Side-chain swaps in a minibinder against protein translation factor SUI1 homolog

The target was protein translation factor SUI1 homolog: MADICTICGLPRDICTCGAMSKEEQKIIIYTQIGRFKKKITIISGLDPKQVDLRDLQKTLKMRLACGGTVKKDEIWLQGEHKEKVRHILVEEGFKKESIEVR

The starting design was a minibinder of 78 residues: SNEEDIEDAVNLIVGDAMPILKGDEEAEEELKRLLRKLVAASGGDLDKAYEKASKAIKENPKDKKALIAAIRKLIEES

A model of the two together, with the target as the first chain:
Amino acid sequence: MADICTICGLPRDICTCGAMSKEEQKIIIYTQIGRFKKKITIISGLDPKQVDLRDLQKTLKMRLACGGTVKKDEIWLQGEHKEKVRHILVEEGFKKESIEVR
Amino acid sequence: SNEEDIEDAVNLIVGDAMPILKGDEEAEEELKRLLRKLVAASGGDLDKAYEKASKAIKENPKDKKALIAAIRKLIEES
């Protein structure tokens, strides 16, 4: 059975309705497993010309009561904080649509 | 690099202590300095230093001065 988009009439595997932009000017928030089997939250895509990374990192560490550091224009935070970080960044003036939580 | 591995371990241990430090930057930097010394006193063994520091954090959950004193004592006992 073919699945057809009800808006444009094309098969859904070639339909482009509702998803056109691929330009990545995005902050990406994700986690990985670090040393000692601890979860690390990483904030990537920050522009150090527009963002004071040290100040932002201090704000995040204080708000989340967690460890953290700046590595090569990324902020690394100990723990699983993806959604809390998104909320804090929005409060700090980042646009919600500029943030992708993975 | 050995220096990067030490700093990663130190930062993770400090992260466990952040609820105790409550954003006190001076205490955080002193703890980092002491933890580097604890790693050296542990023969560079990051797991050994982590185990000792984690115990001290668990034993001093509300008092950053007591935590720092406990870490100093661990260094001296080595």

All structures and binding changes here were computed rather than measured, with each outcome reflecting how a structure prediction model scored the variant's interface.

The first variant, E28H/Y50K, was predicted to bind far more weakly than the starting design, which remained the baseline. In the binder's second helix, Glu28 had formed a salt bridge with target Lys61. In its third, Tyr50 had rested against target Phe36 and Lys38 and hydrogen-bonded to the latter. The variant could not be placed reliably on the target. Losing an acid and adding a lysine plausibly suited this basic surface poorly, though the effects could not be separated.

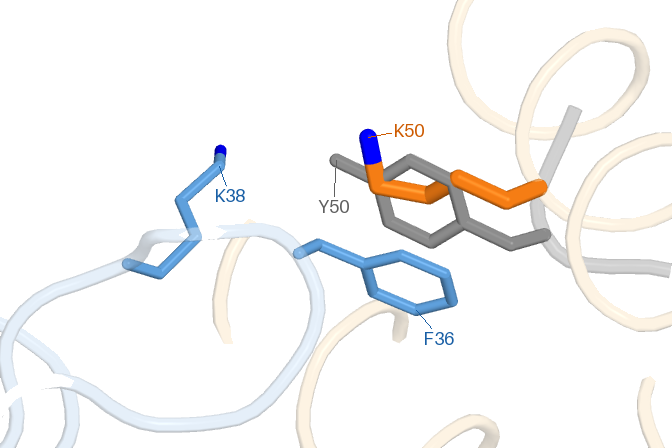
Y50K is shown with the old side chain in gray, the new one in orange, and target Phe36 and Lys38 in blue. The close-ups each come from a single predicted structure, whose polar contacts are dashed; the text follows the consensus of the predictions, so the two can differ.

A9T/L12V, in the binder's first helix, was predicted to bind more tightly and became the baseline. Thr9 lay against target Phe36, as alanine had. Val12 kept leucine's contacts with target Phe36 and Lys38 and its backbone hydrogen bond to Gln78, but no longer pressed against Arg35 or Gln78. Binder Tyr50 also lost its packing against Lys38. The gain may have come from a more comfortable fit, since no new contact appeared.

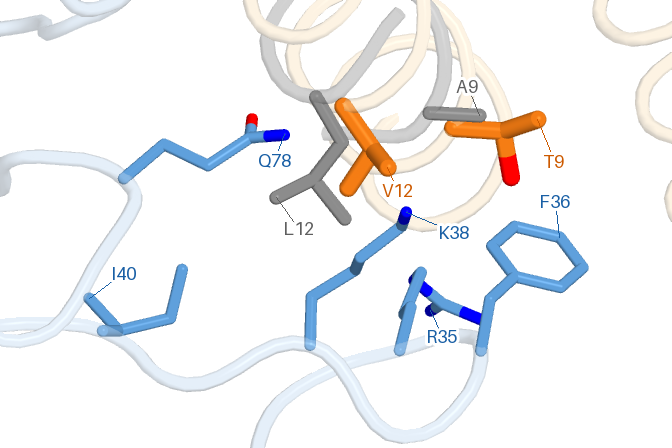
A9T and L12V appear with target Arg35, Phe36, Lys38, Ile40 and Gln78.

V12R was far inferior by the score and was dropped. Arginine kept the backbone hydrogen bond to target Gln78 and lay along that residue and Lys38, but gave up valine's contact with Phe36. Binder Asp16 also lost its hydrogen bond to Gln78. A long, positive side chain was probably a poor neighbor for the target's lysine.

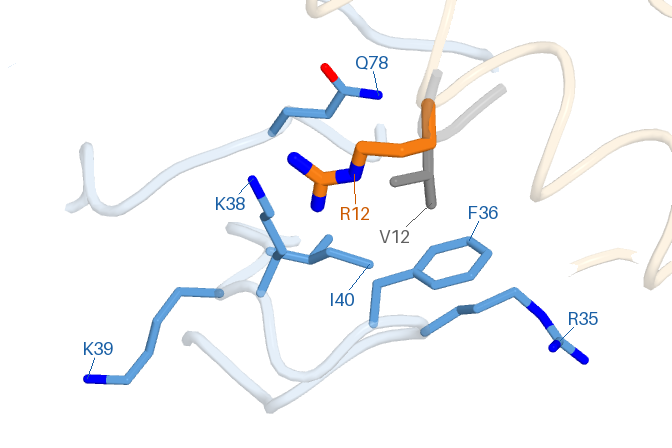
V12R is drawn among target Arg35, Phe36, Lys38 and Gln78.

Restoring leucine with V12L gave a variant predicted to bind much more weakly, so valine stayed. Leu12 retained the contacts with target Phe36 and Lys38 and added packing against Gln78, so the contacts alone did not explain the drop. The comparison did isolate position 12: with Thr9 present, valine was strongly preferred, perhaps because its shorter side chain let the helix settle better.

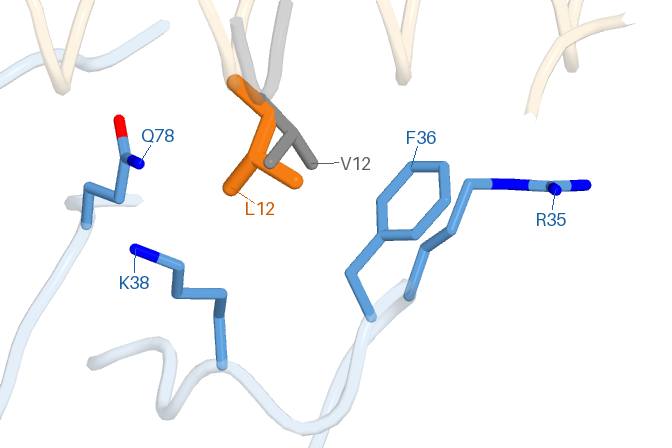
V12L is shown beside target Arg35, Phe36, Lys38 and Gln78.

With Y50S, the design was far inferior to the baseline by the score. Binder Tyr50 had leaned on target Phe36, and with serine there the model found no dependable binding arrangement. Serine keeps a hydroxyl but lacks tyrosine's ring and reach, which suggested that the third helix needed a large side chain to meet Phe36.

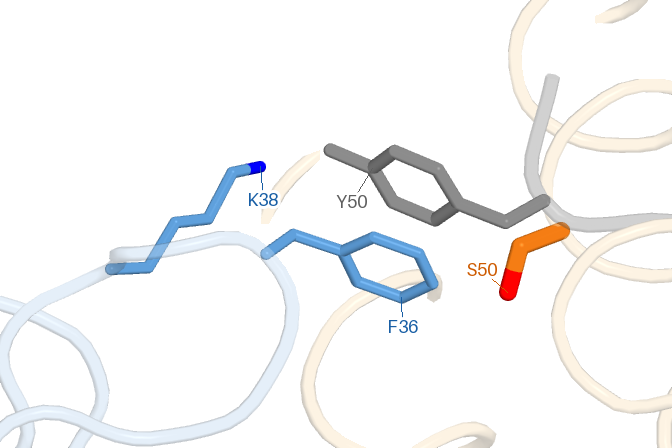
Y50S appears next to target Phe36 and Lys38.

The paired swap D47F/Y50R was predicted to bind far more weakly and was set aside. In the binder's third helix, Asp47 had only grazed target Phe36, while Tyr50 sat against it. The variant's placement was uncertain. An aromatic ring at position 47 apparently could not make up for replacing tyrosine with a positive residue near target Lys38, although either swap could have done harm.

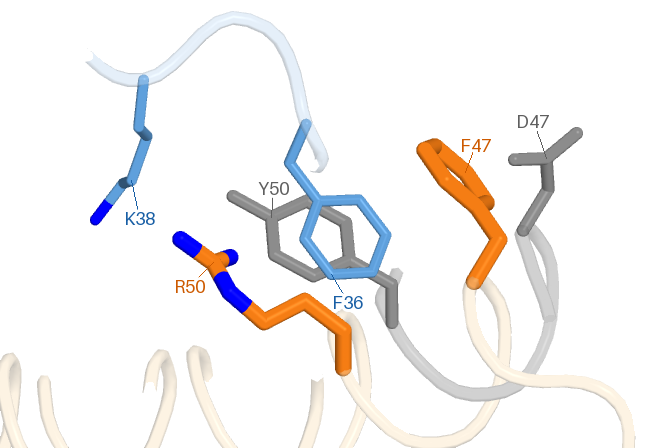
D47F and Y50R are drawn with target Phe36 and Lys38.

D16S, in the first helix, proved much inferior by the score. Binder Asp16 had made a salt bridge with target Lys38 and a hydrogen bond with Gln78, and without it no trustworthy complex emerged. Serine can form hydrogen bonds, but it is shorter and uncharged, so the carboxylate was probably what this site favored.

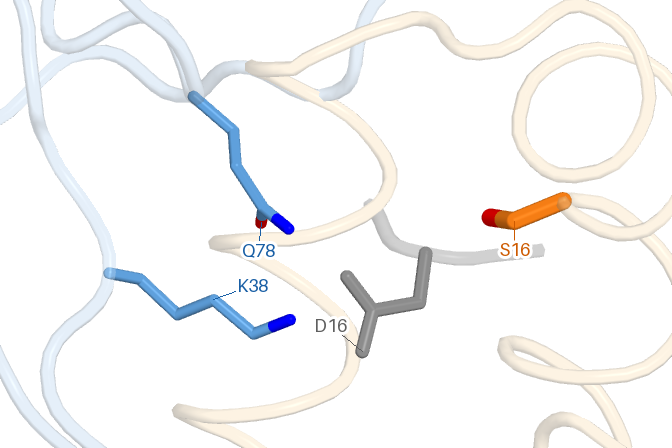
D16S is shown near target Lys38 and Gln78, with the variant laid onto the earlier design's pose.

The T9I variant was predicted to bind far more weakly, leaving the baseline unchanged. Binder Thr9 had touched target Phe36, but the isoleucine version could not be positioned with confidence. Although a more hydrophobic residue might seem a natural partner for phenylalanine, alanine and threonine had both been accommodated here, hinting that space was limited.

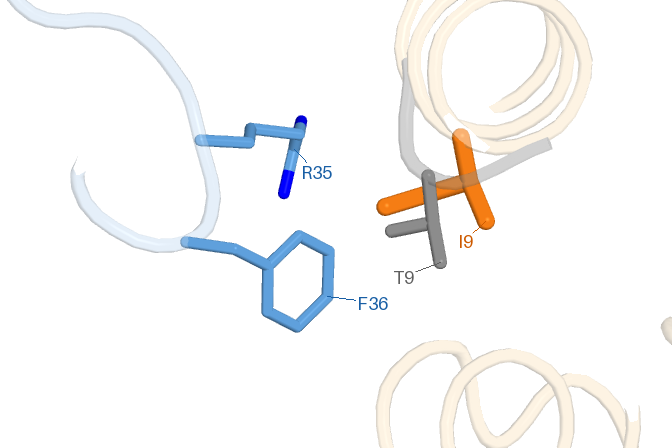
T9I appears alongside target Arg35 and Phe36.

M18F was predicted to bind far more tightly, and it joined A9T/L12V in the baseline. Met18, farther along the binder's first helix, had contacted only target Cys66. Phenylalanine kept that contact and spread onto Lys61 and Met62 in a target helix and Ala65 in the following loop. Its broad, rigid ring likely covered this largely nonpolar patch, including the lysine's hydrocarbon stem, better than flexible methionine could.

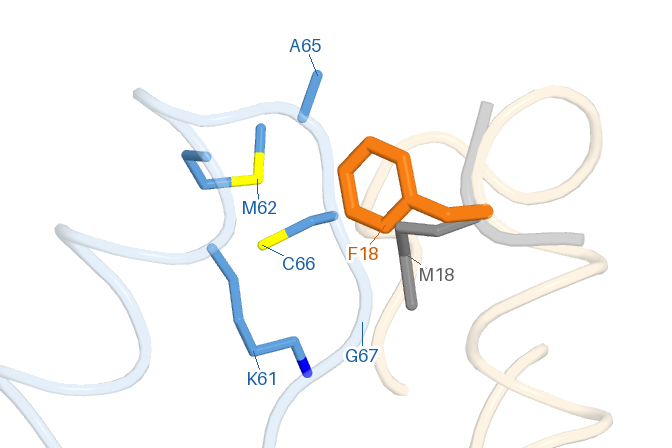
M18F is drawn with target Lys61, Met62, Ala65, Cys66 and Gly67.

Against this new baseline, V12P/G15P was far inferior by the score. Binder Val12 had nestled against target Phe36 and Lys38, while Gly15 had only brushed Gly67 and Gln78. The model could not settle on a bound arrangement. Proline lacks the amide hydrogen used in helical hydrogen bonding, so prolines a turn apart may have distorted the main binding helix.

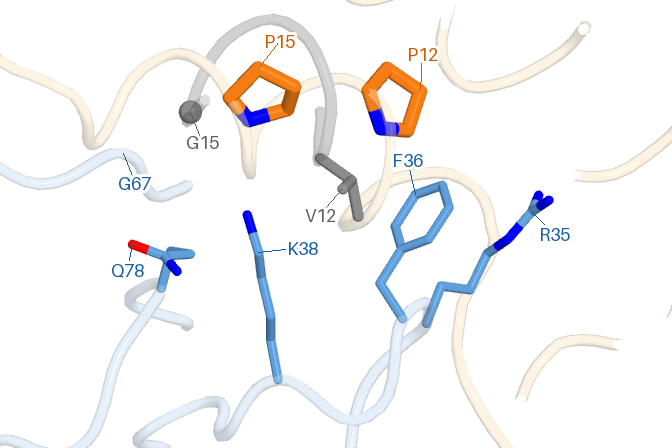
V12P and G15P appear with target Arg35, Phe36, Lys38, Gly67 and Gln78.

T9M yielded a design predicted to bind much more weakly. Methionine still met target Phe36, while elsewhere binder Glu25 stopped resting against target Lys58. These modest changes did not clearly account for so large a drop. Together with the isoleucine result, however, the outcome suggested that position 9 preferred a small side chain.

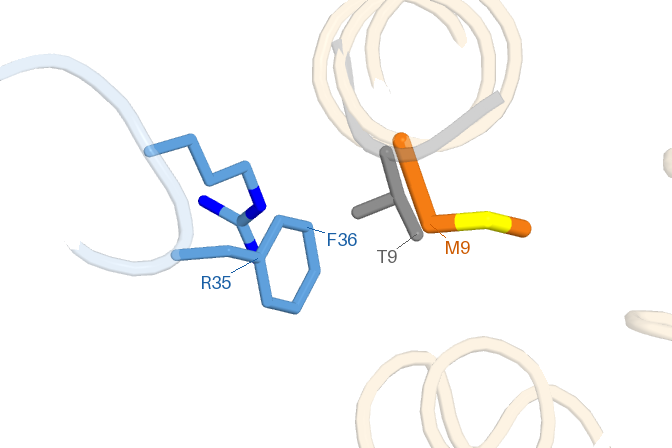
T9M is shown next to target Arg35 and Phe36.

By the score, D16N/F18L was far inferior, and neither swap was kept. Binder Asp16 had engaged target Lys38 and Gln78, and Phe18 had covered the patch around target Met62 and Cys66. No reliable placement was found for the variant. Asparagine preserves aspartate's shape but not its charge, and leucine is hydrophobic but has no ring, so either seemingly conservative swap could have been responsible.

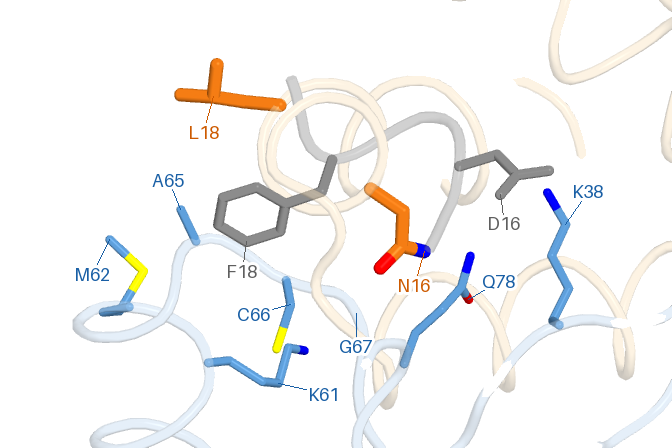
D16N and F18L are laid onto the earlier design's pose, near target Lys38, Lys61, Met62, Cys66 and Gln78.

N11Y was predicted to bind far more weakly than the baseline. Asn11, in the binder's first helix, had lain against target Thr69. Tyrosine also reached Gly68, Trp76 and Gln78 and hydrogen-bonded to the Gln78 backbone. Binder Val12 regained a backbone hydrogen bond to Gln78 that the baseline lacked, but Asp16 lost its own bond to that residue. The bulky ring may have shifted the helix unfavorably, despite the added contacts.

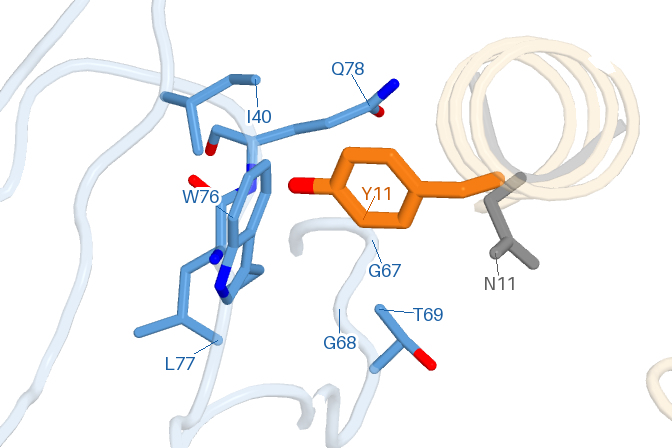
N11Y is drawn among target Gly68, Thr69, Trp76 and Gln78.

In the second helix, E25P was inferior by the score and was not carried forward. Binder Glu25 had lain along target Lys58 and formed a salt bridge with it, whereas proline made no consistent contact. The cost could have come from removing an acid near a basic surface, from proline's effect on the helix, or from both.

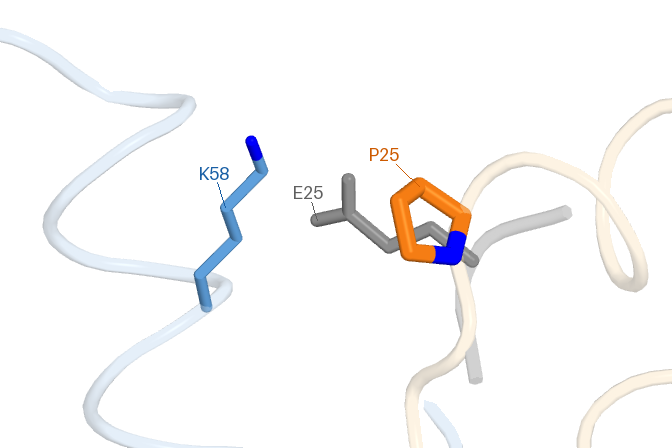
E25P appears beside target Lys58.

V12P on its own was predicted to bind much more weakly. Proline touched target Lys38 and made a backbone hydrogen bond to Gln78, but valine's contact with Phe36 disappeared, as did the packing of binder Asp5 against target Arg35. With arginine and leucine also disfavored, position 12 seemed to need a compact nonpolar residue that left the helix undisturbed.

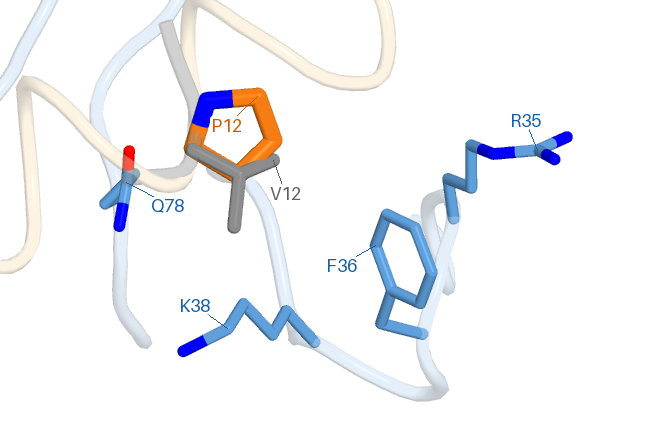
V12P is shown with target Arg35, Phe36, Lys38 and Gln78.

G15A was superior by the score and entered the baseline. Where binder Gly15 had scarcely reached target Gly67 and Gln78, alanine's methyl group sat against both. Binder Asp8 gained a salt bridge with target Arg35, while Glu25 lost its bridge to target Lys58. The methyl probably filled a small gap, and alanine's greater helical tendency may also have steadied the first helix.

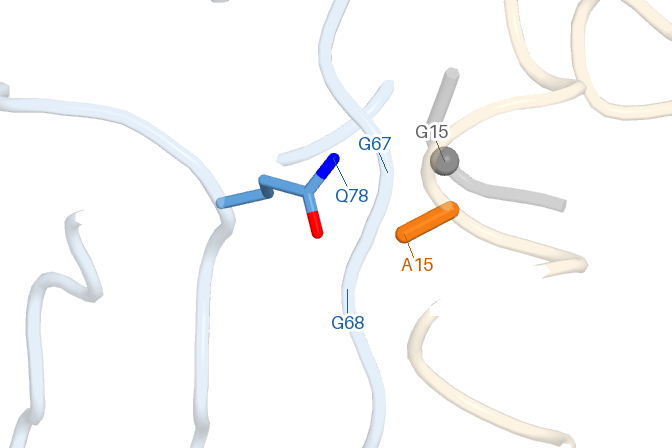
G15A is drawn near target Gly67, Gly68 and Gln78.

Compared with that baseline, D8Y/D16S was predicted to bind far more weakly. Binder Asp8 had formed salt bridges with target Arg35 and Lys71, and Asp16 had paired with target Lys38 and Gln78. With both acids gone from the first helix, the modelled complex was unreliable. D16S alone had already been very costly in an earlier baseline, so the effect of Tyr8 remained unknown.

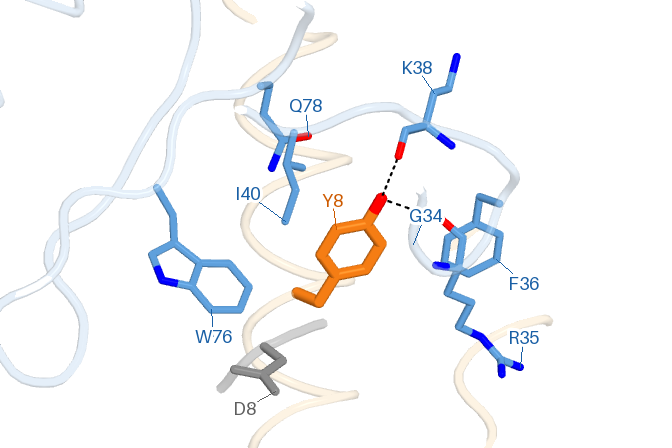
D8Y appears with target Arg35, Phe36, Lys38, Trp76 and Gln78.

The swap F18N left the design far inferior by the score. Asparagine stayed against target Cys66 and Gly67 and hydrogen-bonded to the Cys66 backbone, but lost the ring's contacts with Lys61, Met62 and Ala65. Neither that new bond nor the return of binder Glu25's salt bridge with target Lys58 compensated, supporting the idea that broad nonpolar coverage mattered here.

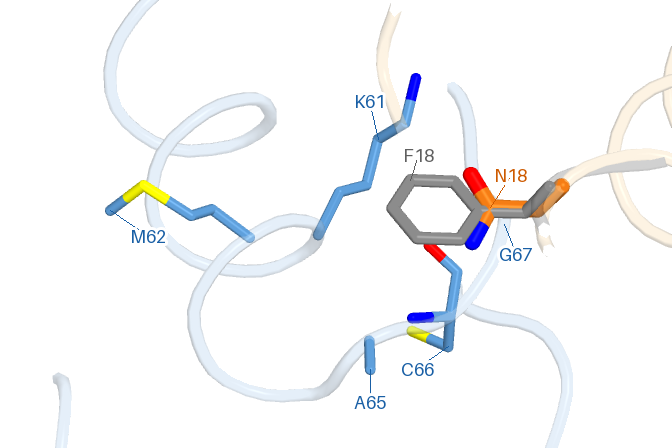
F18N is shown among target Lys61, Met62, Ala65, Cys66 and Gly67.

E4Y/A15L was predicted to bind much more weakly, and the baseline stood. Glu4, early in the binder's first helix, had formed salt bridges with target Lys71 and Lys72, and Ala15 had fitted against target Gly67 and Gln78. The variant had no well-defined position on the target. Leucine may have overfilled alanine's niche, or the lost charge may have mattered, and this pairing could not distinguish the two.

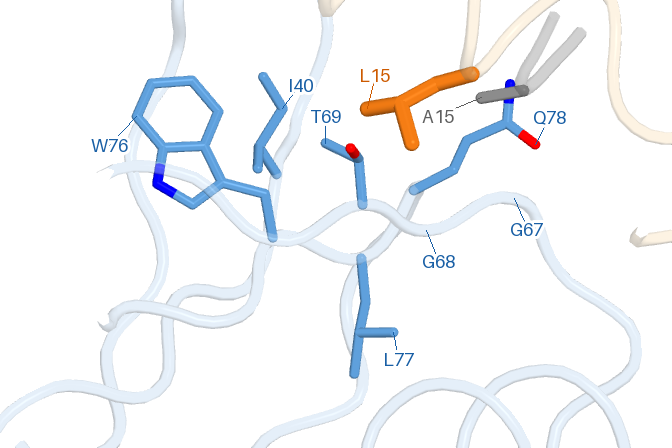
A15L is drawn with target Gly67, Gly68, Thr69, Trp76 and Gln78.

The best design overall carried A9T/L12V/G15A/M18F and was predicted to bind far more tightly than the start, with a confidently modelled interface.

Its sequence was: SNEEDIEDTVNVIVADAFPILKGDEEAEEELKRLLRKLVAASGGDLDKAYEKASKAIKENPKDKKALIAAIRKLIEES

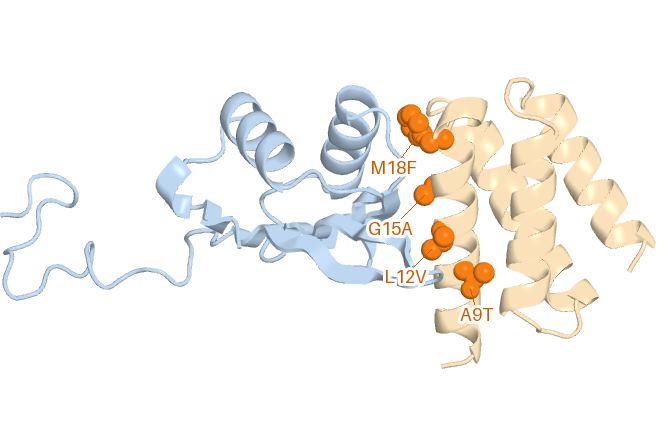
The whole final complex shows the target in pale blue and the binder in pale orange, with side chains that differ from the start as orange spheres.

For this target, the predictions favored a binder whose first helix carried most of the interface with closely fitted side chains. Position 18 did best with an aromatic ring over target Lys61, Met62, Ala65, Cys66 and Gly67. Position 12 favored compact valine against target Phe36 and Lys38, and position 15 favored alanine over glycine against Gly67 and Gln78. Position 9 suited a small residue beside Phe36, though threonine was never shown to improve on alanine. Binder Asn11 was preferred to tyrosine at target Thr69, and Tyr50 in the third helix was worth keeping against Phe36 and Lys38.

Around these residues, the predictions favored acids facing the target's basic side chains. The clearest case was binder Asp16, paired with target Lys38 and Gln78. In the final model, binder Glu4, Asp5 and Asp8 also met the target cluster of Arg35, Lys71 and Lys72, while binder Glu25 and Glu28 met target Arg54 and Lys61, although most of these acids were never tested alone. The predictions argued against prolines in the contacting helices, positive residues near target Lys38, extra bulk at positions 9, 11 and 12, and small polar replacements for the rings at 18 and 50, even where a swap added a contact or a hydrogen bond.